Biochemist: How does a binder grip a surface where lysines, arginines and a glycine-rich loop surround a little exposed hydrophobic area? That is the problem posed by this BadM/Rrf2 family transcriptional regulator from Gammaproteobacteria.

The target sequence is: MQLTKHTDFAFRTLIYLSMMQEELTTIQKITDSFGISKTHAMKIVNTLANKGWVQSIRGRNGGIKLGCDPREIKLDEVVILMENTLDPVNCDQPPCLIAGACVLKSELLTAQQAYLDHLATLSLADLANKRTQQRINNIPIAQEPMS

Our starting point, a helical minibinder of 94 residues, is: MTFEEFLEELKEEIKEEARELVYSGEEVDEIIDEMREELVEQIKEAIEEGLDSDNEVVEMYKDADARDLFEDEVHWFVLDIFMEAEKEYEEENQ

Predicted structure:
């Protein structure tokens, strides 16, 4: 099971901001580090800001930073926020002959719940470690074009 | 023309195109990226040709330390227009 690009970027953004120790950064610096389109990154930041996990401050003295204590951001909640569906199979299209008694769907739903239950025991704060902090501190500064 | 009048004309042009693109169901992220790049250049040219103002966008452009924030602000300007068009589409098609 692989997370969508949306969820992957949302986690990376939250991890990055949690390590910035409340310093403001820009969306440009984040997008340069992760190689996704800026529009895509801005839509994700907007979603996280509406949830209260990111603070987006517009204007001359603005930027983005983590919007709450990282211990308050549960990892299953990030997955649920960013994924459109968590259904492991679609038994309605095409219609499945045994949909009401399907053991495969039942077992896949059980496995999915175990996945989410594990993530619910973890917060963004549990992802912090010295190795990650060192890599964040060493991210190259994006060069502005000179013209 | 004032800088605010210049921006309002650009806003109306982008709003019309955004509505057409959103209602057609096209994927717009790449188009928004391109529009932002074009708009940044248009704003830069207008400021350099003397369309000056105490507007925050102009001040952000003039401040080299705020250049990333200037580009972000222009990007939000375009993206906000598209998000409003998406909201209007959803309200009309619920």
């Amino acid at each position: 099971m692989q997370l969508t690009k949306h969820t992957d970027f949302a986690f990376r953004t939250l991890i990055y901001l949690s390590m910035m120790q409340e310093e403001l950064t820009t969306i440009q610096k984040i997008t340069d580090s992760f190689g996704i389109s800026k529009t895509h990154a801005m839509k994700i930041v907007n979603t996280l800001a509406n949830k209260g996990w990111v603070q987006s401050i517009r204007g001359r003295n603005g930027g983005i930073k983590l919007g709450c204590d990282p211990r308050e951001i549960k990892l299953d909640e990030v997955v649920i926020l960013m994924e459109n569906t968590l259904d492991p199979v679609n038994c309605d299209q095409p219609p499945c002959l045994i949909a009401g008694a399907c053991v495969l769907k039942s077992e896949l739903l059980t496995a999915q719940q175990a996945y989410l239950d594990h993530l619910a025991t973890l917060s963004l704060a549990d992802l912090a470690n010295k190795r990650t902090q060192q890599r964040i501190n060493n991210i190259p500064i994006a060069q502005e074009p000179m013209s | 023309m004032t800088f605010e009048e210049f921006l309002e004309e650009l806003k109306e042009e982008i709003k019309e195109e955004a509505r057409e693109l959103v209602y057609s169901g096209e994927e717009v992220d790449e188009i928004i990226d391109e529009m932002r790049e074009e708009l940044v250049e248009q704003i830069k040219e207008a400021i350099e040709e003397g369309l000056d103002s105490d507007n925050e966008v102009v001040e952000m452009y003039k401040d080299a330390d705020a250049r990333d924030l200037f580009e972000d602000e222009v990007h939000w300007f375009v993206l906000d227009i598209f998000m409003e068009a998406e909201k209007e589409y959803e309200e009309e098609n619920q």

Structural biologist: Every structure and binding effect here is computed, not measured. The binder's second and fourth helices meet the target helix bearing Lys38, Thr39, Met42 and Lys43, while its third and fourth helices reach the target loop from Arg58 to Gly62. Each mutant is compared with the parent sequence, the best design so far.

Biochemist: Binder Asp29 touches target Thr39 and pairs with Lys43, Met60 lies against target Gly59 and Arg60, and Leu69 against Gly62. What is your verdict on D29F/M60I/L69Y: help, hindrance or neither?

Structural biologist: A major hindrance, by prediction. No reliable bound arrangement emerges, so I cannot describe new contacts or blame one substitution.

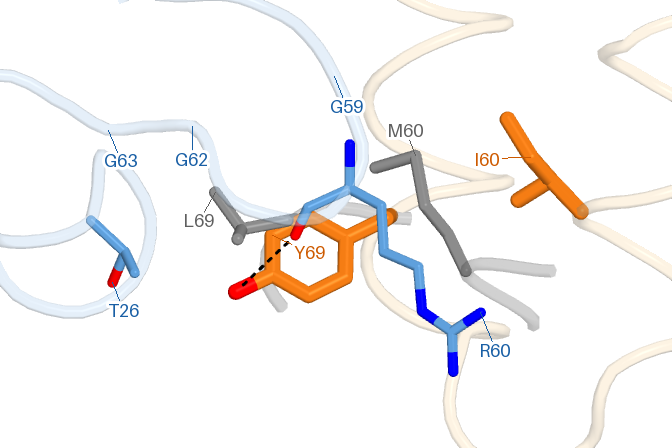
L69Y and M60I near target Thr26, Gly59, Arg60 and Gly62, with old side chains gray, new ones orange and target residues blue. Dashes in these pictures mark polar contacts in a single prediction; the text goes by what most predictions agree on, which may be fewer bonds.

Biochemist: Binder Asp68 sits near the like-charged target Glu144, Leu69 touches Gly62, and Leu79 rests on target Met42 and Lys43. Is D68S/L69Y/L79E an upgrade?

Structural biologist: No, a steep predicted downgrade, again without a trustworthy pose. Putting a carboxylate against Met42 could be costly, but both mutants also share Tyr69.

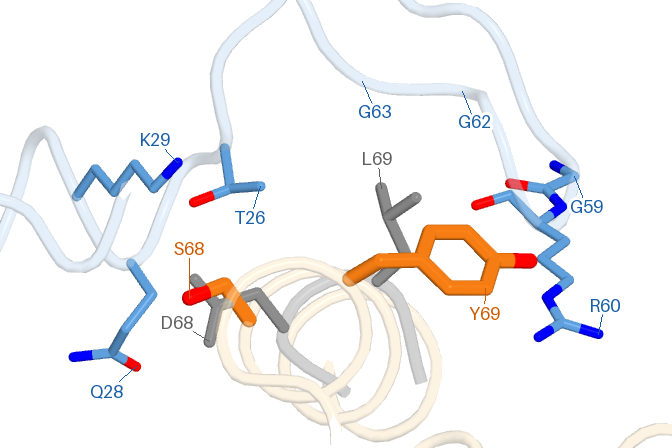
L69Y and D68S near target Thr26, Gln28, Arg60 and Gly62.

Biochemist: Binder Glu56 and Glu73 hydrogen-bond to the target backbone at Arg60 and Gly59, respectively. Tell me whether E56T/D68L/E73S, which also removes the charge near Glu144, affects binding.

Structural biologist: It seems to: predicted binding weakens greatly, and the placement is uncertain. Threonine and serine may be too short to hold that loop.

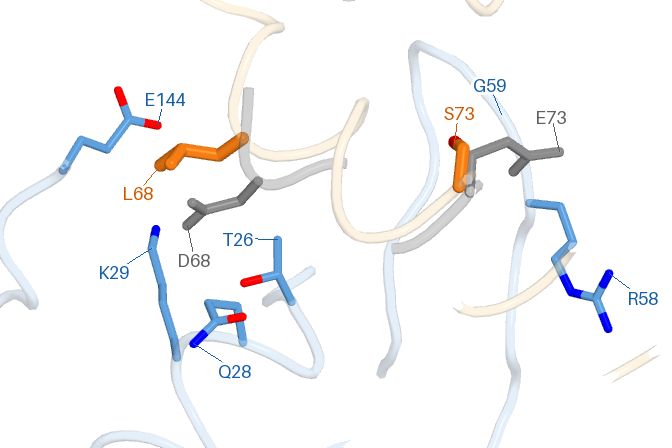
D68L and E73S overlaid on the parent's pose, near target Gln28, Arg58, Gly59 and Glu144.

Biochemist: Binder Asp29 and Asp72 pair with target Lys43 and Lys38, and Met60 contacts the loop. Does D29R/M60F/D72M leave binding intact?

Structural biologist: No, predicted binding is badly impaired, with no convincing complex. Removing two acids and adding an arginine plausibly suits this basic surface poorly, though Phe60 could also contribute.

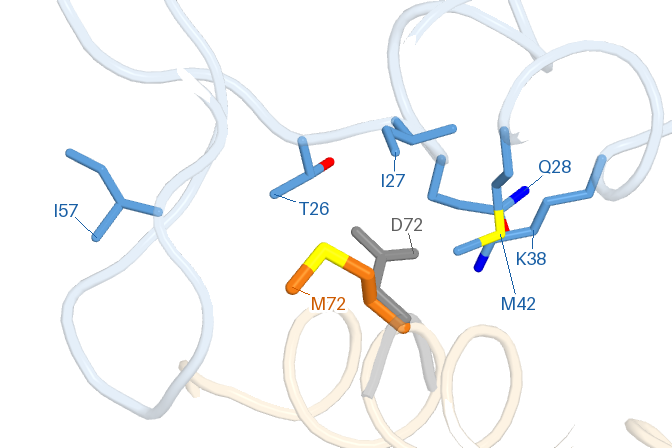
D72M overlaid on the parent's pose, near target Ile27, Lys38 and Met42.

Biochemist: Take D68S alone, replacing the acid near target Glu144. In your opinion, does affinity go up or down?

Structural biologist: Neither, the predictions suggest, so the parent stays. Ser68 finds no lasting partner, and binder Glu56 loses its bond to Arg60. The earlier failure of D68S/L69Y/L79E therefore probably involves the other two substitutions.

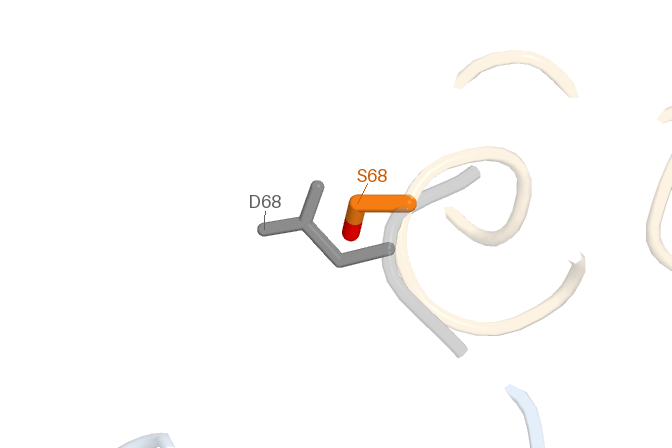
D68S with the old binder overlaid on the new pose, and no target residue close enough to draw.

Biochemist: Binder Ala64 has no persistent target contact. How does A64G look?

Structural biologist: Unremarkable, with predicted binding about unchanged. Glycine contacts nothing either, and we keep alanine.

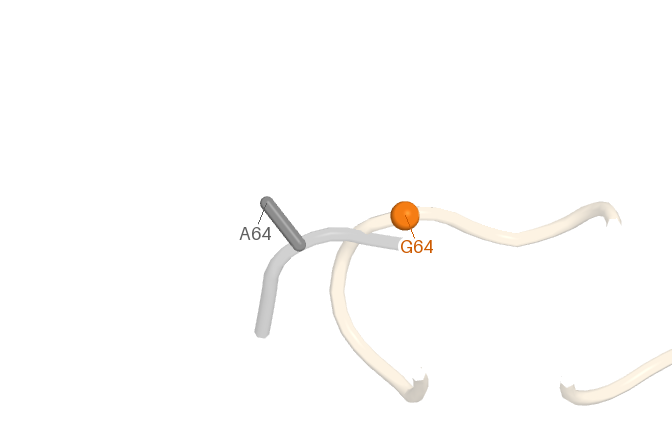
A64G, with no target residue close enough to draw.

Biochemist: D72S removes the binder's salt bridge to target Lys38. Help, hindrance or neither?

Structural biologist: A predicted hindrance. Serine only grazes target Met42, and binder Trp76 loses contact with target Ile27. The smaller, neutral side chain may leave this corner less well supported.

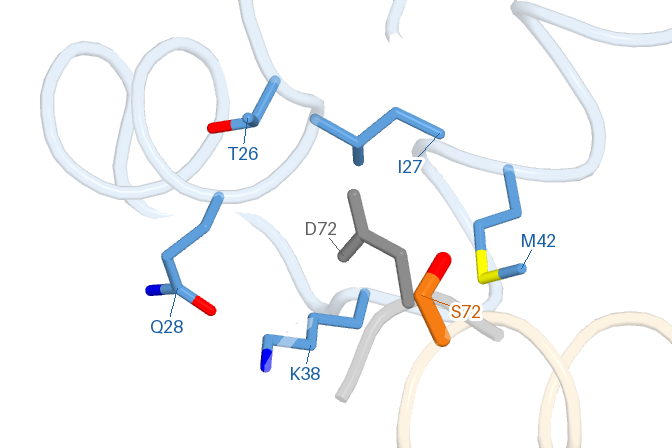
D72S near target Ile27, Lys38 and Met42.

Biochemist: Binder Glu59 pairs with target Arg60, Arg67 has no regular partner, and Glu86 brushes target Lys43. Is E59A/R67L/E86R an upgrade?

Structural biologist: No, a computed downgrade. Ala59 scarcely reaches Arg60, and the other two make no stable contact. Binder Asp72, Glu73 and Trp76 gain contacts, but these apparently cannot offset the changes, perhaps including the loss of two acids near basic residues.

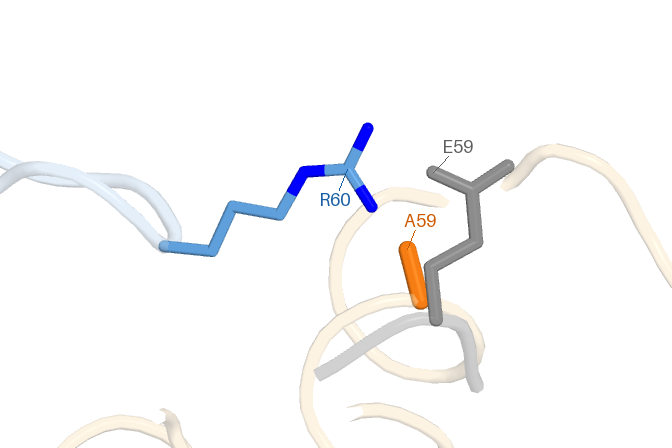
E59A beside target Arg60.

Biochemist: Binder Ala66 makes no sustained contact with the target. Tell me whether A66K affects binding.

Structural biologist: It seems to: predicted binding improves, and this becomes the parent sequence. Lys66 lies along target Arg60 and hydrogen-bonds to its backbone and to Asn61. Its length and terminal amine probably let it use polar groups beyond alanine's reach, despite the nearby positive charge. Binder Asp72 now touches Ile27 and gives up its Lys38 bridge, so that bridge is not indispensable.

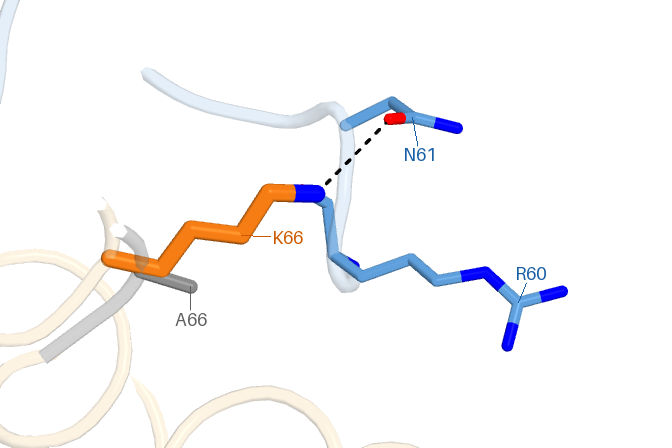
A66K beside target Arg60 and Asn61.

Biochemist: With Lys66 holding that loop and binder Asp68 now resting on target Thr26 and Gln28, does K66Y/D68N leave binding intact?

Structural biologist: No, it impairs predicted binding. Tyr66 still leans on Arg60 but makes neither hydrogen bond, and Asn68 disengages. Binder Asp29 and Asp72 also lose backbone hydrogen bonds. I suspect the missing amine, though neither substitution is isolated.

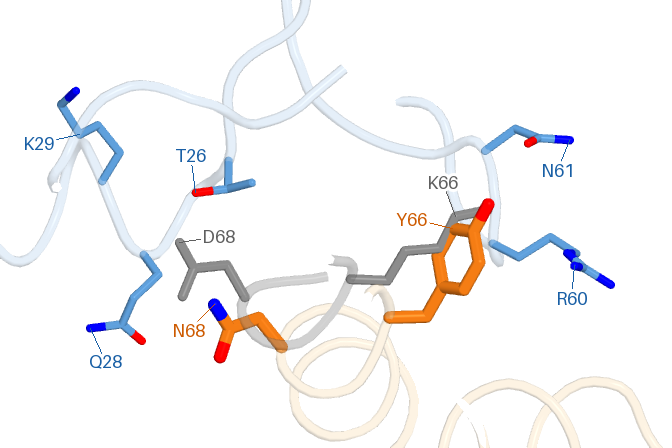
K66Y and D68N near target Thr26, Gln28, Arg60 and Asn61.

Biochemist: Binder His75 sits against target Lys38 and Met42 and hydrogen-bonds to Thr39. Does H75F push affinity up or down?

Structural biologist: Sharply down, in the prediction. Phenylalanine keeps both packing partners but cannot hydrogen-bond to Thr39. This single substitution suggests that the position needs a polar group as well as bulk.

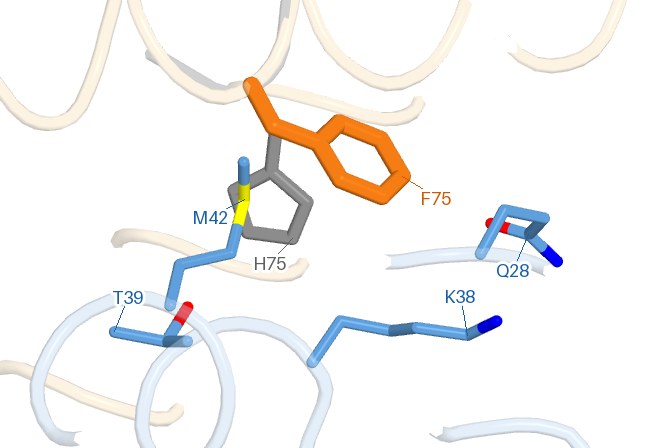
H75F among target Lys38, Thr39 and Met42.

Biochemist: Binder Met60 covers target Gly59 and Arg60, while Leu69 touches Arg60 and Gly62. How does M60Q/L69E look?

Structural biologist: Very poor; predicted binding deteriorates greatly. Gln60 bonds to the Gly59 backbone, Glu69 shifts to target Thr26, and binder Lys66 stops packing against Arg60. Glycines leave the backbone exposed for close packing, and nonpolar side chains may cover it better than this polar pair.

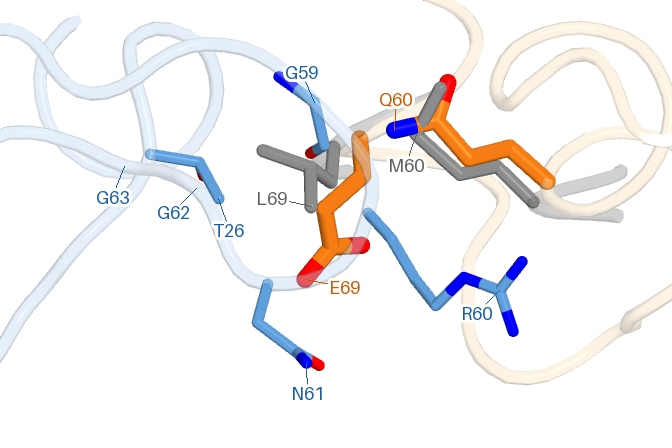
L69E and M60Q near target Thr26, Gly59, Arg60 and Gly62.

Biochemist: Binder Asp80 forms a salt bridge with target Arg58. What is your verdict on D80Y?

Structural biologist: Neither help nor hindrance, as modelled. Tyr80 hydrogen-bonds to target Asn46 instead, and binder Asp72 regains Lys38. The exchanges may balance out, and the parent stays.

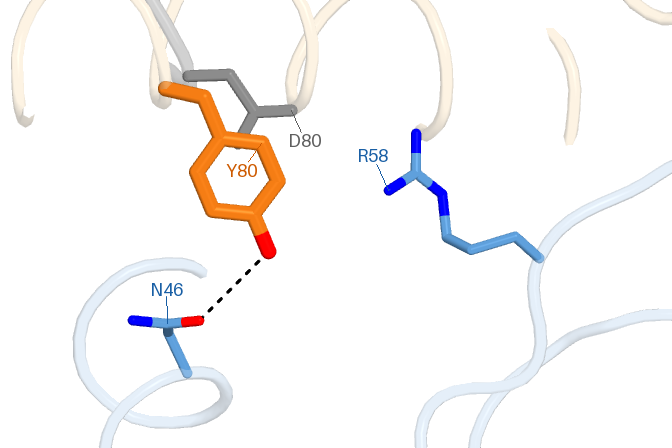
D80Y near target Asn46 and Arg58.

Biochemist: Binder Asp33 hydrogen-bonds to both the backbone and side chain of target Thr39, Glu59 pairs with Arg60, and Lys66 bonds to Arg60 and Asn61. Is D33T/E59D/K66T an upgrade?

Structural biologist: No, a large predicted downgrade. Thr33 hardly meets Thr39, and Asp59 and Thr66 only skim Arg60. Binder Asp63 and Asp72 pick up salt bridges, but weakening three polar attachments at once presumably outweighs them.

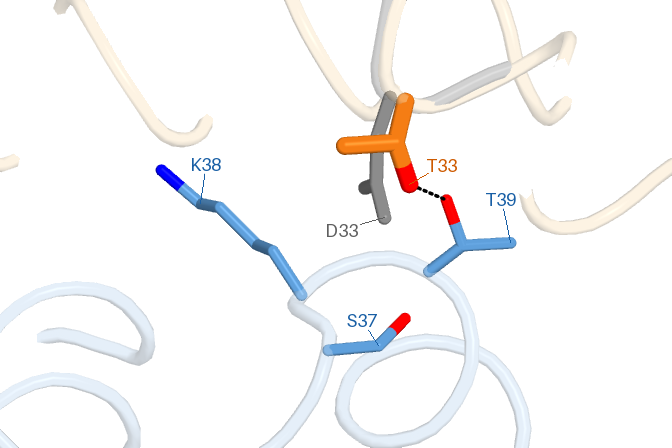
D33T near target Ser37, Lys38 and Thr39.

Biochemist: Binder Leu69 contacts target Arg60 and Gly62, and Asp80 pairs with Arg58. Tell me whether L69F/D80E affects binding.

Structural biologist: It seems to: computed binding improves, and both substitutions enter the parent. Phe69 spreads across target Thr25, Thr26, Gly62 and Gly63, while Glu80 keeps the Arg58 bridge. Binder Asp72 recovers Lys38, although Lys66 loses its Arg60 packing and Asn61 bond. A flat ring spanning two loops is an appealing explanation, but Glu80 may share the credit. The Tyr69 mutants carried other substitutions, so we cannot simply blame their hydroxyl.

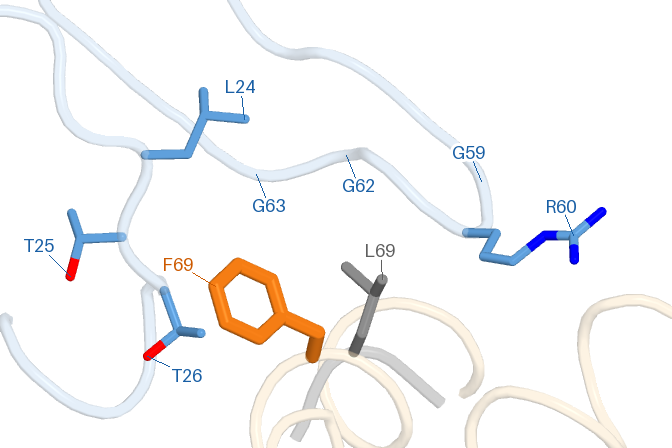
L69F near target Thr25, Thr26, Gly62 and Gly63.

Biochemist: Binder Arg36 is close to the like-charged target Lys38, Glu56 bonds to the Arg60 backbone, and Lys87 has no settled contact. Does R36A/E56D/K87R leave binding intact?

Structural biologist: Yes, and predicted binding improves, so all three carry forward. Asp56 keeps the backbone bond, nestles against target Gly59 and Arg60, and adds a salt bridge to Arg60. Ala36 and Arg87 stay clear of the target, and binder Lys66 regains Asn61. Both a better-placed carboxylate and relief of repulsion could contribute.

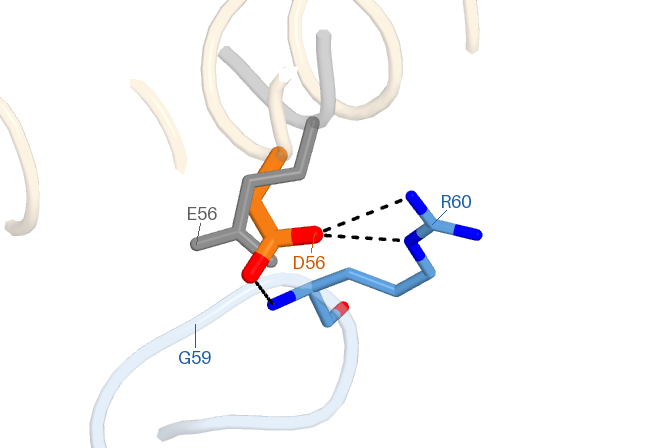
E56D beside target Gly59 and Arg60.

Biochemist: Binder Glu71 just brushes target Lys38, and His75 still touches Lys38 and Met42 and bonds to Thr39. Does E71Q/H75E move affinity up or down?

Structural biologist: Down, by prediction. Gln71 and Glu75 keep the same partners, including the Thr39 hydrogen bond, while binder Lys66 loses Asn61. The contacts do not clearly explain the drop, but a hydrogen bond from position 75 appears insufficient by itself.

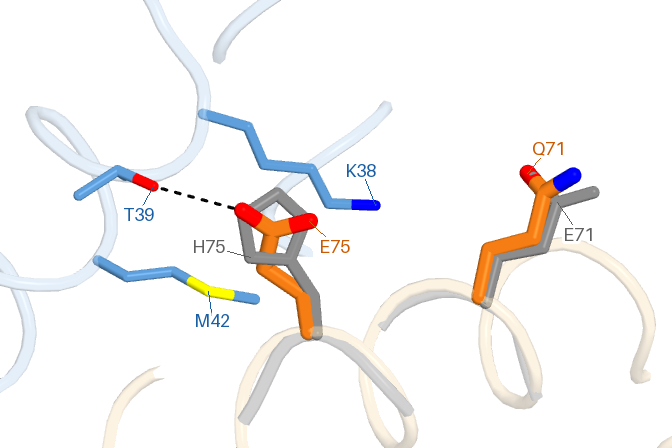
H75E and E71Q near target Lys38, Thr39 and Met42.

Biochemist: Which design comes out best overall?

Structural biologist: The one carrying R36A/E56D/A66K/L69F/D80E/K87R. Its modelled interface is confident, and it is predicted to bind far better than the start.

Its sequence is: MTFEEFLEELKEEIKEEARELVYSGEEVDEIIDEMAEELVEQIKEAIEEGLDSDNDVVEMYKDADKRDFFEDEVHWFVLEIFMEAEREYEEENQ

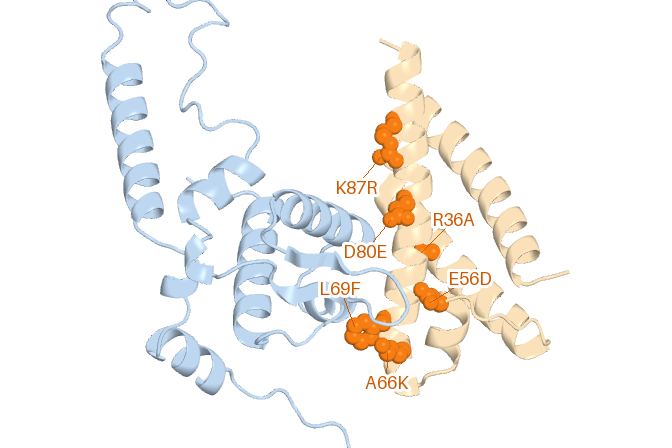
The final complex, with the target pale blue, the binder pale orange and side chains that differ from the start as orange spheres.

Biochemist: What does this target want from a binder?

Structural biologist: Against the target helix, the predictions favor binder Asp29 by Lys43, Asp33 and His75 bonding to Thr39, and Asp72 beside Ile27 and Lys38. Binder Ile32 covers Thr39, while Trp76 and Leu79 cover Met42, though none of these three is tested alone.

Along the target loop, they favor acids at binder positions 56, 59 and 73, nonpolar Met60, a long hydrogen-bond donor such as Lys66, and Phe69 over the glycines and neighbouring threonines. Glu80 pairs with target Arg58, but that position, like 64 and 68, tolerates some change.

The clearest things to avoid are phenylalanine at 75 and serine at 72. Evidence from combined substitutions also argues against stripping away several polar attachments, making 60 and 69 both polar, or placing positive charges beside the target's lysines.